User: What chemical problem does this site on a bacterial SCP2 domain-containing protein pose for a nanobody?

Target: MKLSFLLFVLFLKLSRAARTHTAFKNYIGTVQLRILIKTADNRWGRVFIFDQGRVLSKSGADHPFDAALVWSDPNTAFKVMLAGTDEATFAAAAGGKVKVEGMAYYIQWFNDAVKLIM

Starting nanobody: EVQLVESGGGLVQPGGSLRLSCAASGRTPIILFMGWFRQAPGKGRELVASIQGISGYTYYPDSVEGRFTISRDNAKRMVYLQMNSLRAEDTAVYYCAATAIDPDQSLKVYWGQGTQVTVSS

Here is the predicted structure of the unmutated complex.
């Protein structure tokens, strides 16, 4: 599935940045957080685990999390995440295509972390 | 629920400057990012500046890079757009927008009403 591959690539980028990217390393610090990205039907997802300077992940939507970003469908998630632009995120939000579960502040935090490495 | 109100638009000559302001009022959701969009007659809305909610990282498309600057004052609940070296093609209605997570956990976009900027001799 295209979404699952894209989420795996995001993991690789975040994991590399945690070792090599000074601003990203400083931003994530020593936090312990689990951020899940999934589809509303729970068929697709990946949990990103921030653990004291390391970034780990597991595929699938059925994982414990502190916060989750929930996409209406995998095609929308793929298109917006592949585009990587604020314009695409505005459009998805305006269309009611994205929800949050858990602690919303952690989604804000995660979004800013991803933006640092793009 | 958040209300966004723009101000500072007007008529200016080419090469001039304007500073747009966006005041946020009402209940404050968690803001992912805020931005300024513009829409010229007969065209779609385009993003001209954005600022991230925590890091403050800014983004500008090539068409305005080096001329426009977005900033914010969290204490005053204000976002600004400084527009320098204005050109005729910058003529548009400018909109403040926020992508935010509401208390019901929906990701939503809030728009202001728009403020007209006209660059003309």
């Amino acid at each position: 599935m295209k979404l699952s591959f894209l989420l795996f690539v995001l993991f690789l980028k975040l994991s590399r940045a945690a070792r090599t990217h000074t601003a990203f390393k400083n931003y994530i610090g020593t936090v312990q957080l689990r951020i899940l990205i999934k589809t509303a039907d729970n068929r697709w997802g990946r949990v990103f685990i921030f653990d004291q300077g390391r970034v780990l992940s597991k595929s699938g939507a059925d994982h414990p999390f502190d916060a989750a970003l929930v996409w209406s469908d995998p095609n929308t998630a793929f298109k917006v995440m592949l585009a990587g632009t604020d314009e695409a995120t505005f459009a998805a939000a305006a269309g009611g295509k994205v929800k949050v579960e858990g602690m919303a502040y952690y989604i804000q935090w995660f979004n800013d972390a991803v933006k640092l490495i793009m | 629920e958040v209300q966004l109100v723009e101000s500072g638009g007007g008529l200016v000559q080419p090469g001039g400057s304007l500073r747009l302001s966006c005041a946020a009022s009402g209940r404050t959701p968690i803001i992912l990012f805020m931005g300024w969009f513009r829409q010229a007659p007969g065209k779609g809305r385009e993003l001209v500046a954005s600022i991230q909610g925590i890091s403050g990282y800014t983004y500008y498309p090539d068409s305005v890079e080096g001329r426009f600057t977005i900033s914010r004052d969290n204490a005053k609940r204000m976002v600004y757009l400084q527009m320098n070296s204005l050109r005729a093609e910058d003529t548009a209605v400018y909109y403040c927008a926020a992508t935010a997570i509401d208390p019901d956990q929906s990701l939503k976009v809030y728009w202001g009403q728009g403020t007209q900027v006209t660059v003309s001799s």

Advisor: The site mixes exposed hydrophobic side chains with charged and polar ones, on helices beside a strand. A binder has to cover the greasy surface while leaving polar groups with partners or access to water. All structures and binding outcomes here are computed predictions, not laboratory measurements.

Initially, binder F33, F37, A97, T99 and V109 surround target F90. CDR1 meets target Q108, CDR2 hydrogen-bonds to target D86, N111 and D112, and CDR3 pairs with the backbone of target V98 and V100. Numbering is sequential along each chain, not an antibody scheme.

User: Would I regret ordering the binder substitution L107V?

Advisor: No, predicted binding improves, and this candidate becomes the best design so far. In CDR3, leucine touches target A93 and V98. Valine touches V98 and K99 and keeps the backbone hydrogen bond to V98. Its branched shape may suit pairing with a strand.

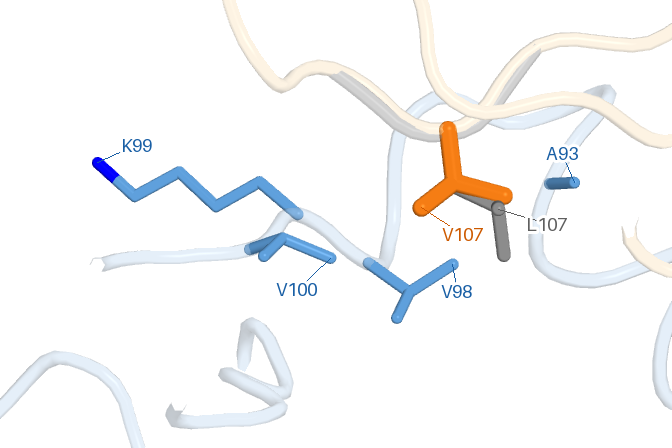
L107V beside target A93, V98, K99 and V100, with the old side chain gray, the new one orange and target residues blue. Each close-up shows one of several predicted models, with close polar atoms joined by dashes; the text follows the consensus of the predictions, so the two can differ.

User: Building on that, is L32H favourable or unfavourable?

Advisor: Strongly unfavourable in the prediction, so L32 stays. This CDR1 leucine rests against target Q108, whereas histidine leaves the nanobody without a reliable placement. The position may need a nonpolar side chain.

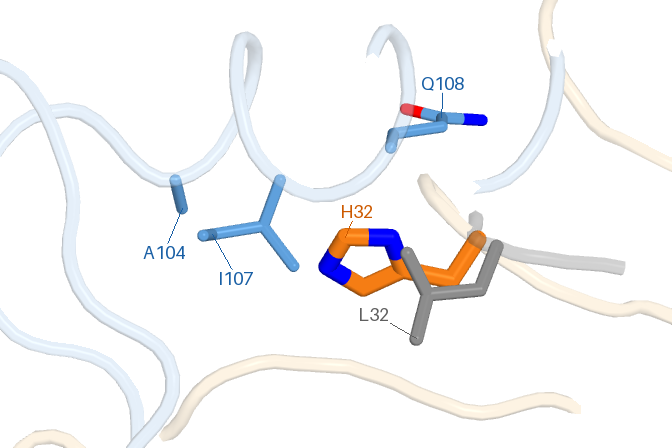
L32H near target A104, I107 and Q108.

User: Characterise the combined effect of L32K, S50F and A97S.

Advisor: Predicted binding suffers badly, and none is kept. Beforehand, binder L32 touches target Q108, S50 in CDR2 hydrogen-bonds to target D86, and A97 in CDR3 meets target F90. Afterwards there is no trustworthy complex. Lost hydrophobic contact or crowding near the aspartate could contribute, but no single substitution can be blamed.

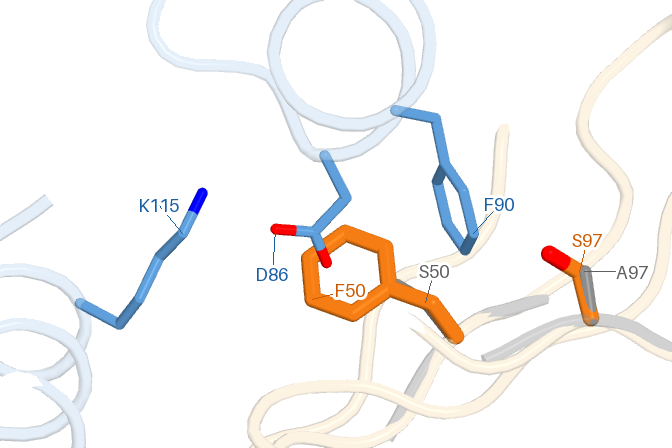
S50F and A97S laid onto the earlier pose, with target D86, F90 and K115.

User: Would I regret ordering S50K, S106Y and V109L together?

Advisor: Probably; predicted binding gets worse, so they are dropped. Binder K50 replaces a hydrogen bond to target D86 with a salt bridge, but sits near the like charge of target K115. Binder Q52 loses its hydrogen bonds to target D86 and N111 while gaining one to D112. In CDR3, Y106 meets target K99, and L109 keeps target F90 but loses A93 and A94. A new salt bridge evidently need not bring a net gain.

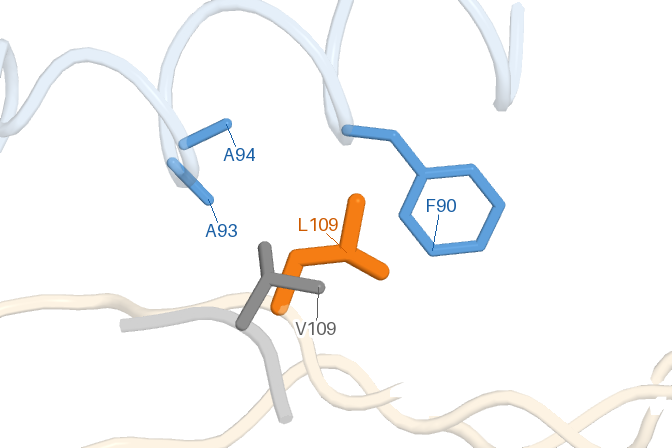
V109L with target F90, A93 and A94.

User: Is L32F favourable or unfavourable?

Advisor: Neither; it is predicted to be neutral, and L32 remains. Phenylalanine reaches target I107 and makes a backbone hydrogen bond to Q108, but other contacts disappear, including that of binder I101 with target I107. Gains and losses may cancel.

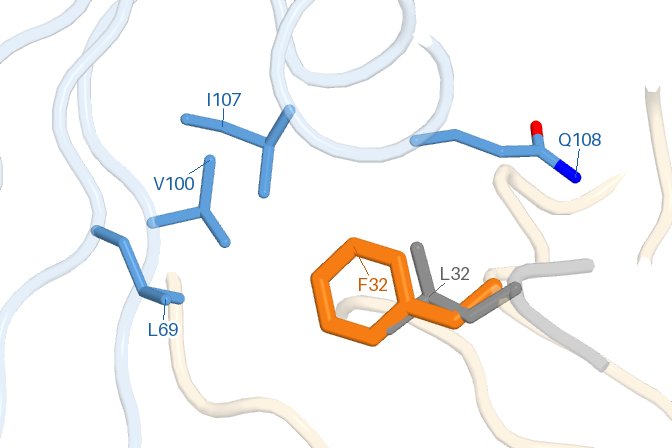
L32F among target L69, V100, I107 and Q108.

User: Characterise S106Y on its own.

Advisor: Neutral: predicted binding is essentially unaltered, and S106 stays. Serine only grazes target V98 and K99. Tyrosine leans on K99, but binder V107 loses that contact. This suggests that the earlier setback with S106Y involves S50K, V109L or the combination.

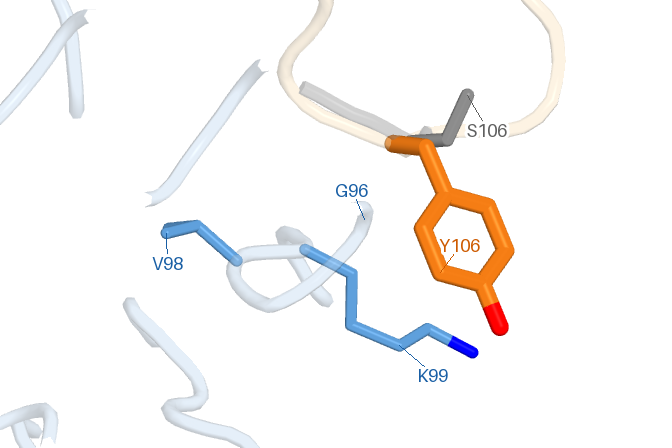
S106Y near target G96, V98 and K99.

User: Is V107E something I'd regret ordering?

Advisor: Probably; predicted binding gets far worse, so V107 is retained. Valine lies along target V98 and K99, while glutamate yields no dependable binding mode. Despite the nearby lysine, partly burying a charge probably costs too much.

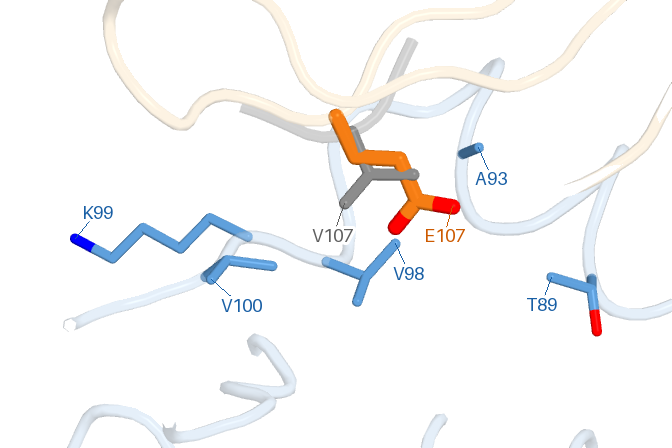
V107E laid onto the earlier pose, with target A93, V98, K99 and V100.

User: State whether I101T is favourable or unfavourable.

Advisor: It is predicted to be very unfavourable, and is discarded. In CDR3, I101 covers a hydrophobic patch of target V100, A104 and I107. With threonine the docking becomes uncertain, plausibly because a smaller, polar side chain covers that patch poorly.

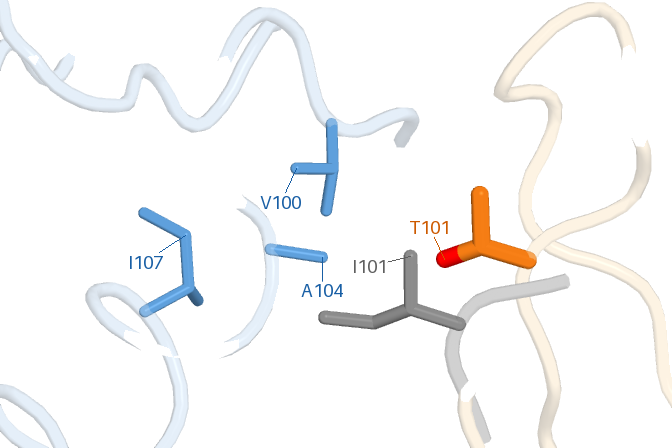
I101T facing target V100, A104 and I107.

User: What is the effect of F33Y?

Advisor: Modelled binding suffers greatly, so tyrosine is not adopted. In CDR1, F33 nestles against target D86, T89 and F90. Adding just a hydroxyl leaves no convincing complex, which suggests there is little spare room.

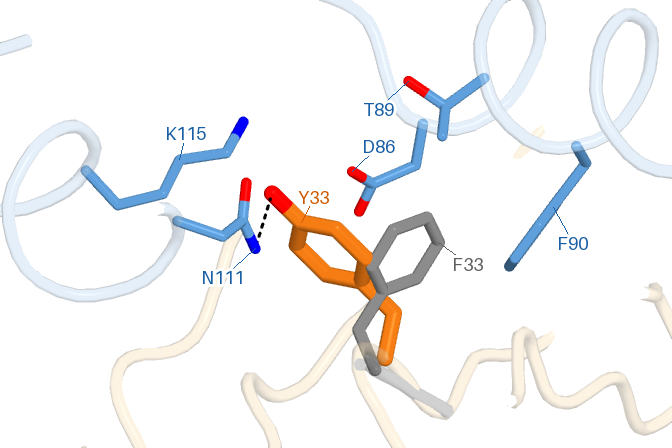
F33Y with target D86, T89, F90, N111 and K115.

User: Would I regret K108W?

Advisor: Probably; binding is predicted to weaken, and K108 stays. This CDR3 lysine skims target A93, and tryptophan only brushes A93, A94 and G96. Such faint contacts do not explain the loss.

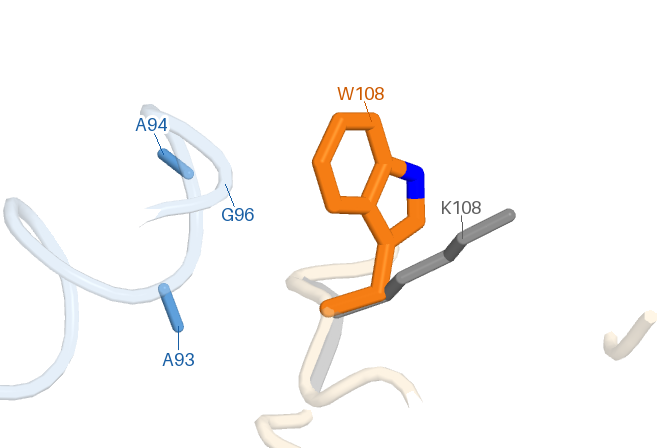
K108W near target A93, A94 and G96.

User: Are L32I, F33W and S50T together favourable or unfavourable?

Advisor: Highly unfavourable, by prediction, and none carries forward. The original residues contact target Q108, D86, T89 and F90, but this candidate cannot be placed reliably. Tryptophan may overfill binder position 33, although its effect is not isolated.

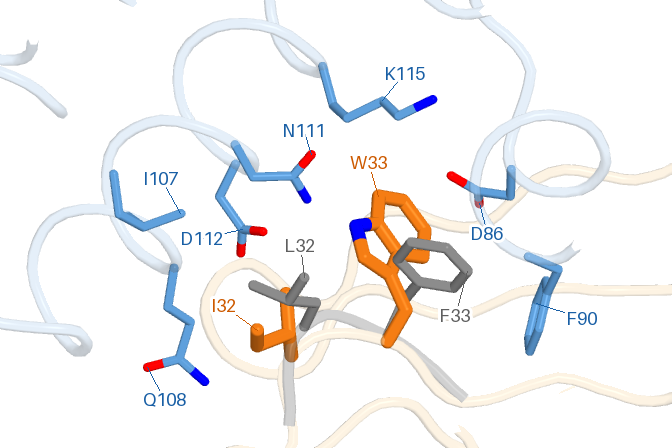
F33W and L32I laid onto the earlier pose, with target D86, F90, I107 and Q108.

User: Characterise the effect of I54L.

Advisor: Favourable: predicted binding improves greatly, making this the best design so far. In CDR2, both isomers lie against target Y105, Q108 and W109 and make a backbone hydrogen bond to D112. Leucine no longer presses against D112 in this model. Its branching may fit the aromatic surface better, though the contacts hardly explain so large a gain.

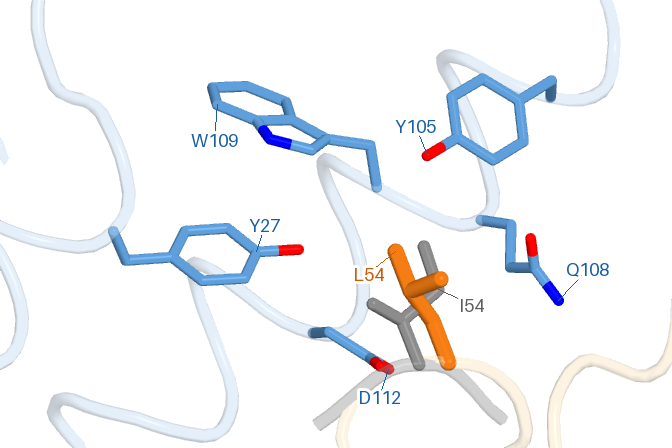
I54L among target Y27, Y105, Q108, W109 and D112.

User: Would I regret adding Q105G?

Advisor: Probably; predicted binding gets worse, so this candidate is set aside. Glycine preserves the CDR3 backbone hydrogen bond with target V100, but loses glutamine's side-chain contact with V100 and its hydrogen bond to the backbone of target G102. Extra loop flexibility may also cost something.

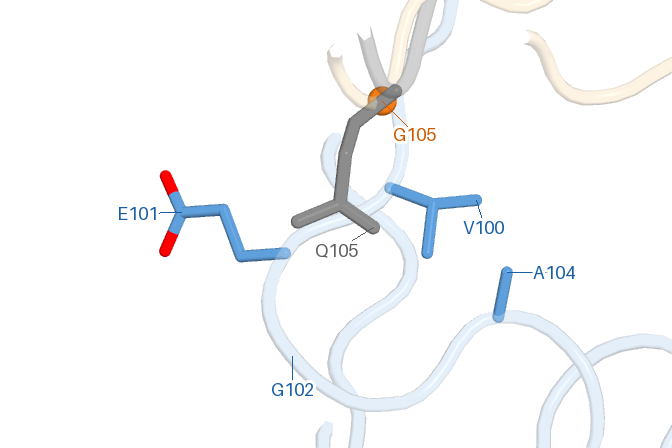
Q105G beside target V100, E101, G102 and A104.

User: State whether F33I, T99I and Q105G together are favourable or unfavourable.

Advisor: Favourable in the prediction, and all three enter the best design so far. Binder I33 keeps the contacts with target D86, T89 and F90. In CDR3, T99 scarcely reaches target F90 and A93, whereas I99 settles against both and T89. Elsewhere, binder Y59 gains a hydrogen bond to target E87, while binder V107 loses its backbone bond to target V98.

Since Q105G alone is harmful, the gain probably comes from one or both isoleucines, perhaps through a closer fit around target F90.

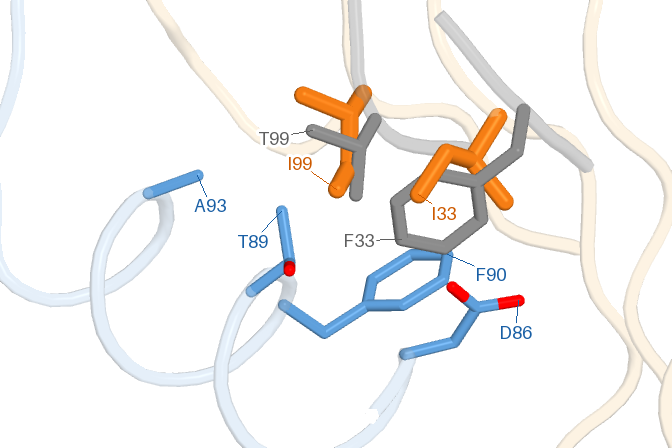
F33I and T99I with target D86, T89, F90 and A93.

User: How does I30P affect binding?

Advisor: Predicted binding is about the same, so I30 stays. In CDR1, proline keeps the contact with target A104 and loses Q108, while binder V107 regains its backbone bond to target V98. These changes may offset each other.

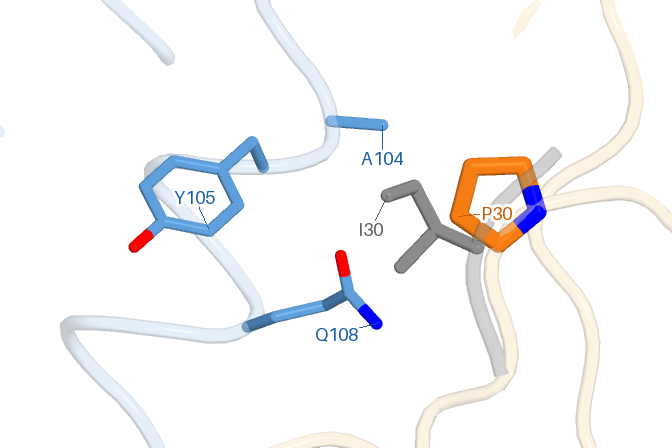
I30P near target A104, Y105 and Q108.

User: Would I regret ordering G53Y, S55T and I99L together?

Advisor: Not really; predicted binding hardly changes, though they are not kept. In CDR2, Y53 remains peripheral, and T55 adds contacts with target Y27 and L116 and a side-chain hydrogen bond to D112. Binder L99 touches the same residues as I99. Meanwhile, binder I33 loses target T89 and binder Y59 loses target E87, possibly cancelling any benefit.

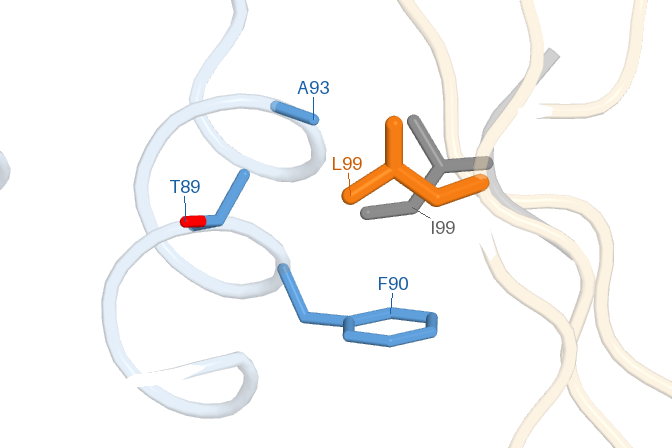
I99L facing target T89, F90 and A93.

User: Is Y59R favourable or unfavourable?

Advisor: Neither; it looks neutral in the prediction, and Y59 remains. This CDR2 tyrosine hydrogen-bonds to target E87. Arginine instead bonds to the backbone of target G84 and approaches positively charged K115, while binder Q52 loses its bond to target D86. The bond to E87 therefore seems replaceable.

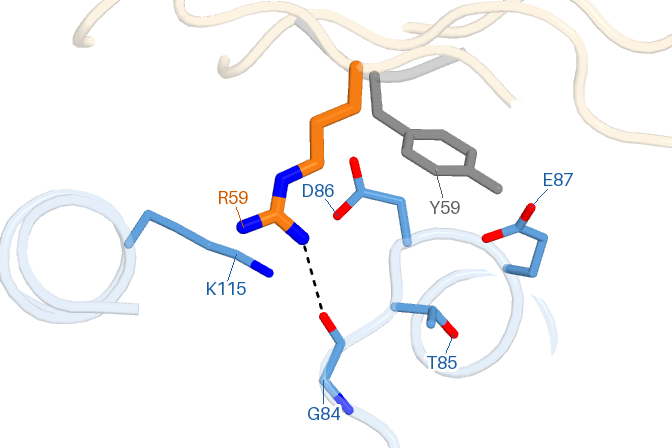
Y59R near target G84, D86, E87 and K115.

User: Characterise the effect of K108L.

Advisor: Neutral: computed binding is essentially unaltered, and K108 stays. Both side chains make only glancing contact with target A93, so leucine probably has little to bury itself against.

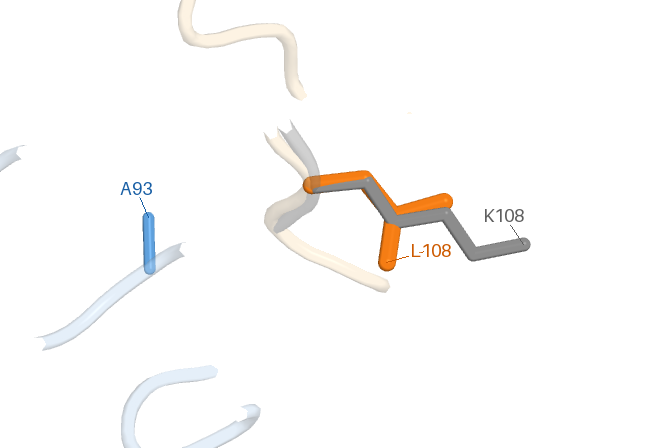
K108L beside target A93.

User: Which design comes out best, and what does this target want from a binder?

Advisor: The best carries F33I, I54L, T99I, Q105G and L107V. Its interface is confidently modelled, and its predicted binding is far better than at the start.

Final nanobody: EVQLVESGGGLVQPGGSLRLSCAASGRTPIILIMGWFRQAPGKGRELVASIQGLSGYTYYPDSVEGRFTISRDNAKRMVYLQMNSLRAEDTAVYYCAAIAIDPDGSVKVYWGQGTQVTVSS

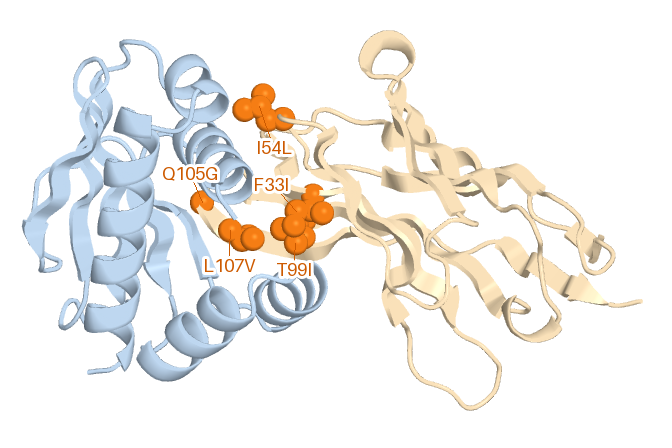
The whole final complex, with the target pale blue, the binder pale orange and side chains that differ from the start as orange spheres.

The predictions favour well-fitted hydrophobic side chains in three places. Binder I33, F37, A97, I99 and V109 enclose target F90. Binder I101 covers target V100, A104 and I107. At binder position 54, leucine is much preferred to isoleucine against target Y105 and W109.

Along the target strand, they favour valine at binder position 107, with the backbone of position 105 bonded to target V100. Glycine at 105 is tolerated in combination but is no improvement alone. Binder S50, Q52 and S55 supply hydrogen bonds to target D86, N111 and D112, although their individual contributions are untested.

They disfavour the polar or charged replacements tried at binder positions 32, 101 and 107, rings larger than phenylalanine at 33, and tryptophan at 108. Binder positions 30, 59 and 106 look more forgiving, but the substitutions tried there bring no predicted gain.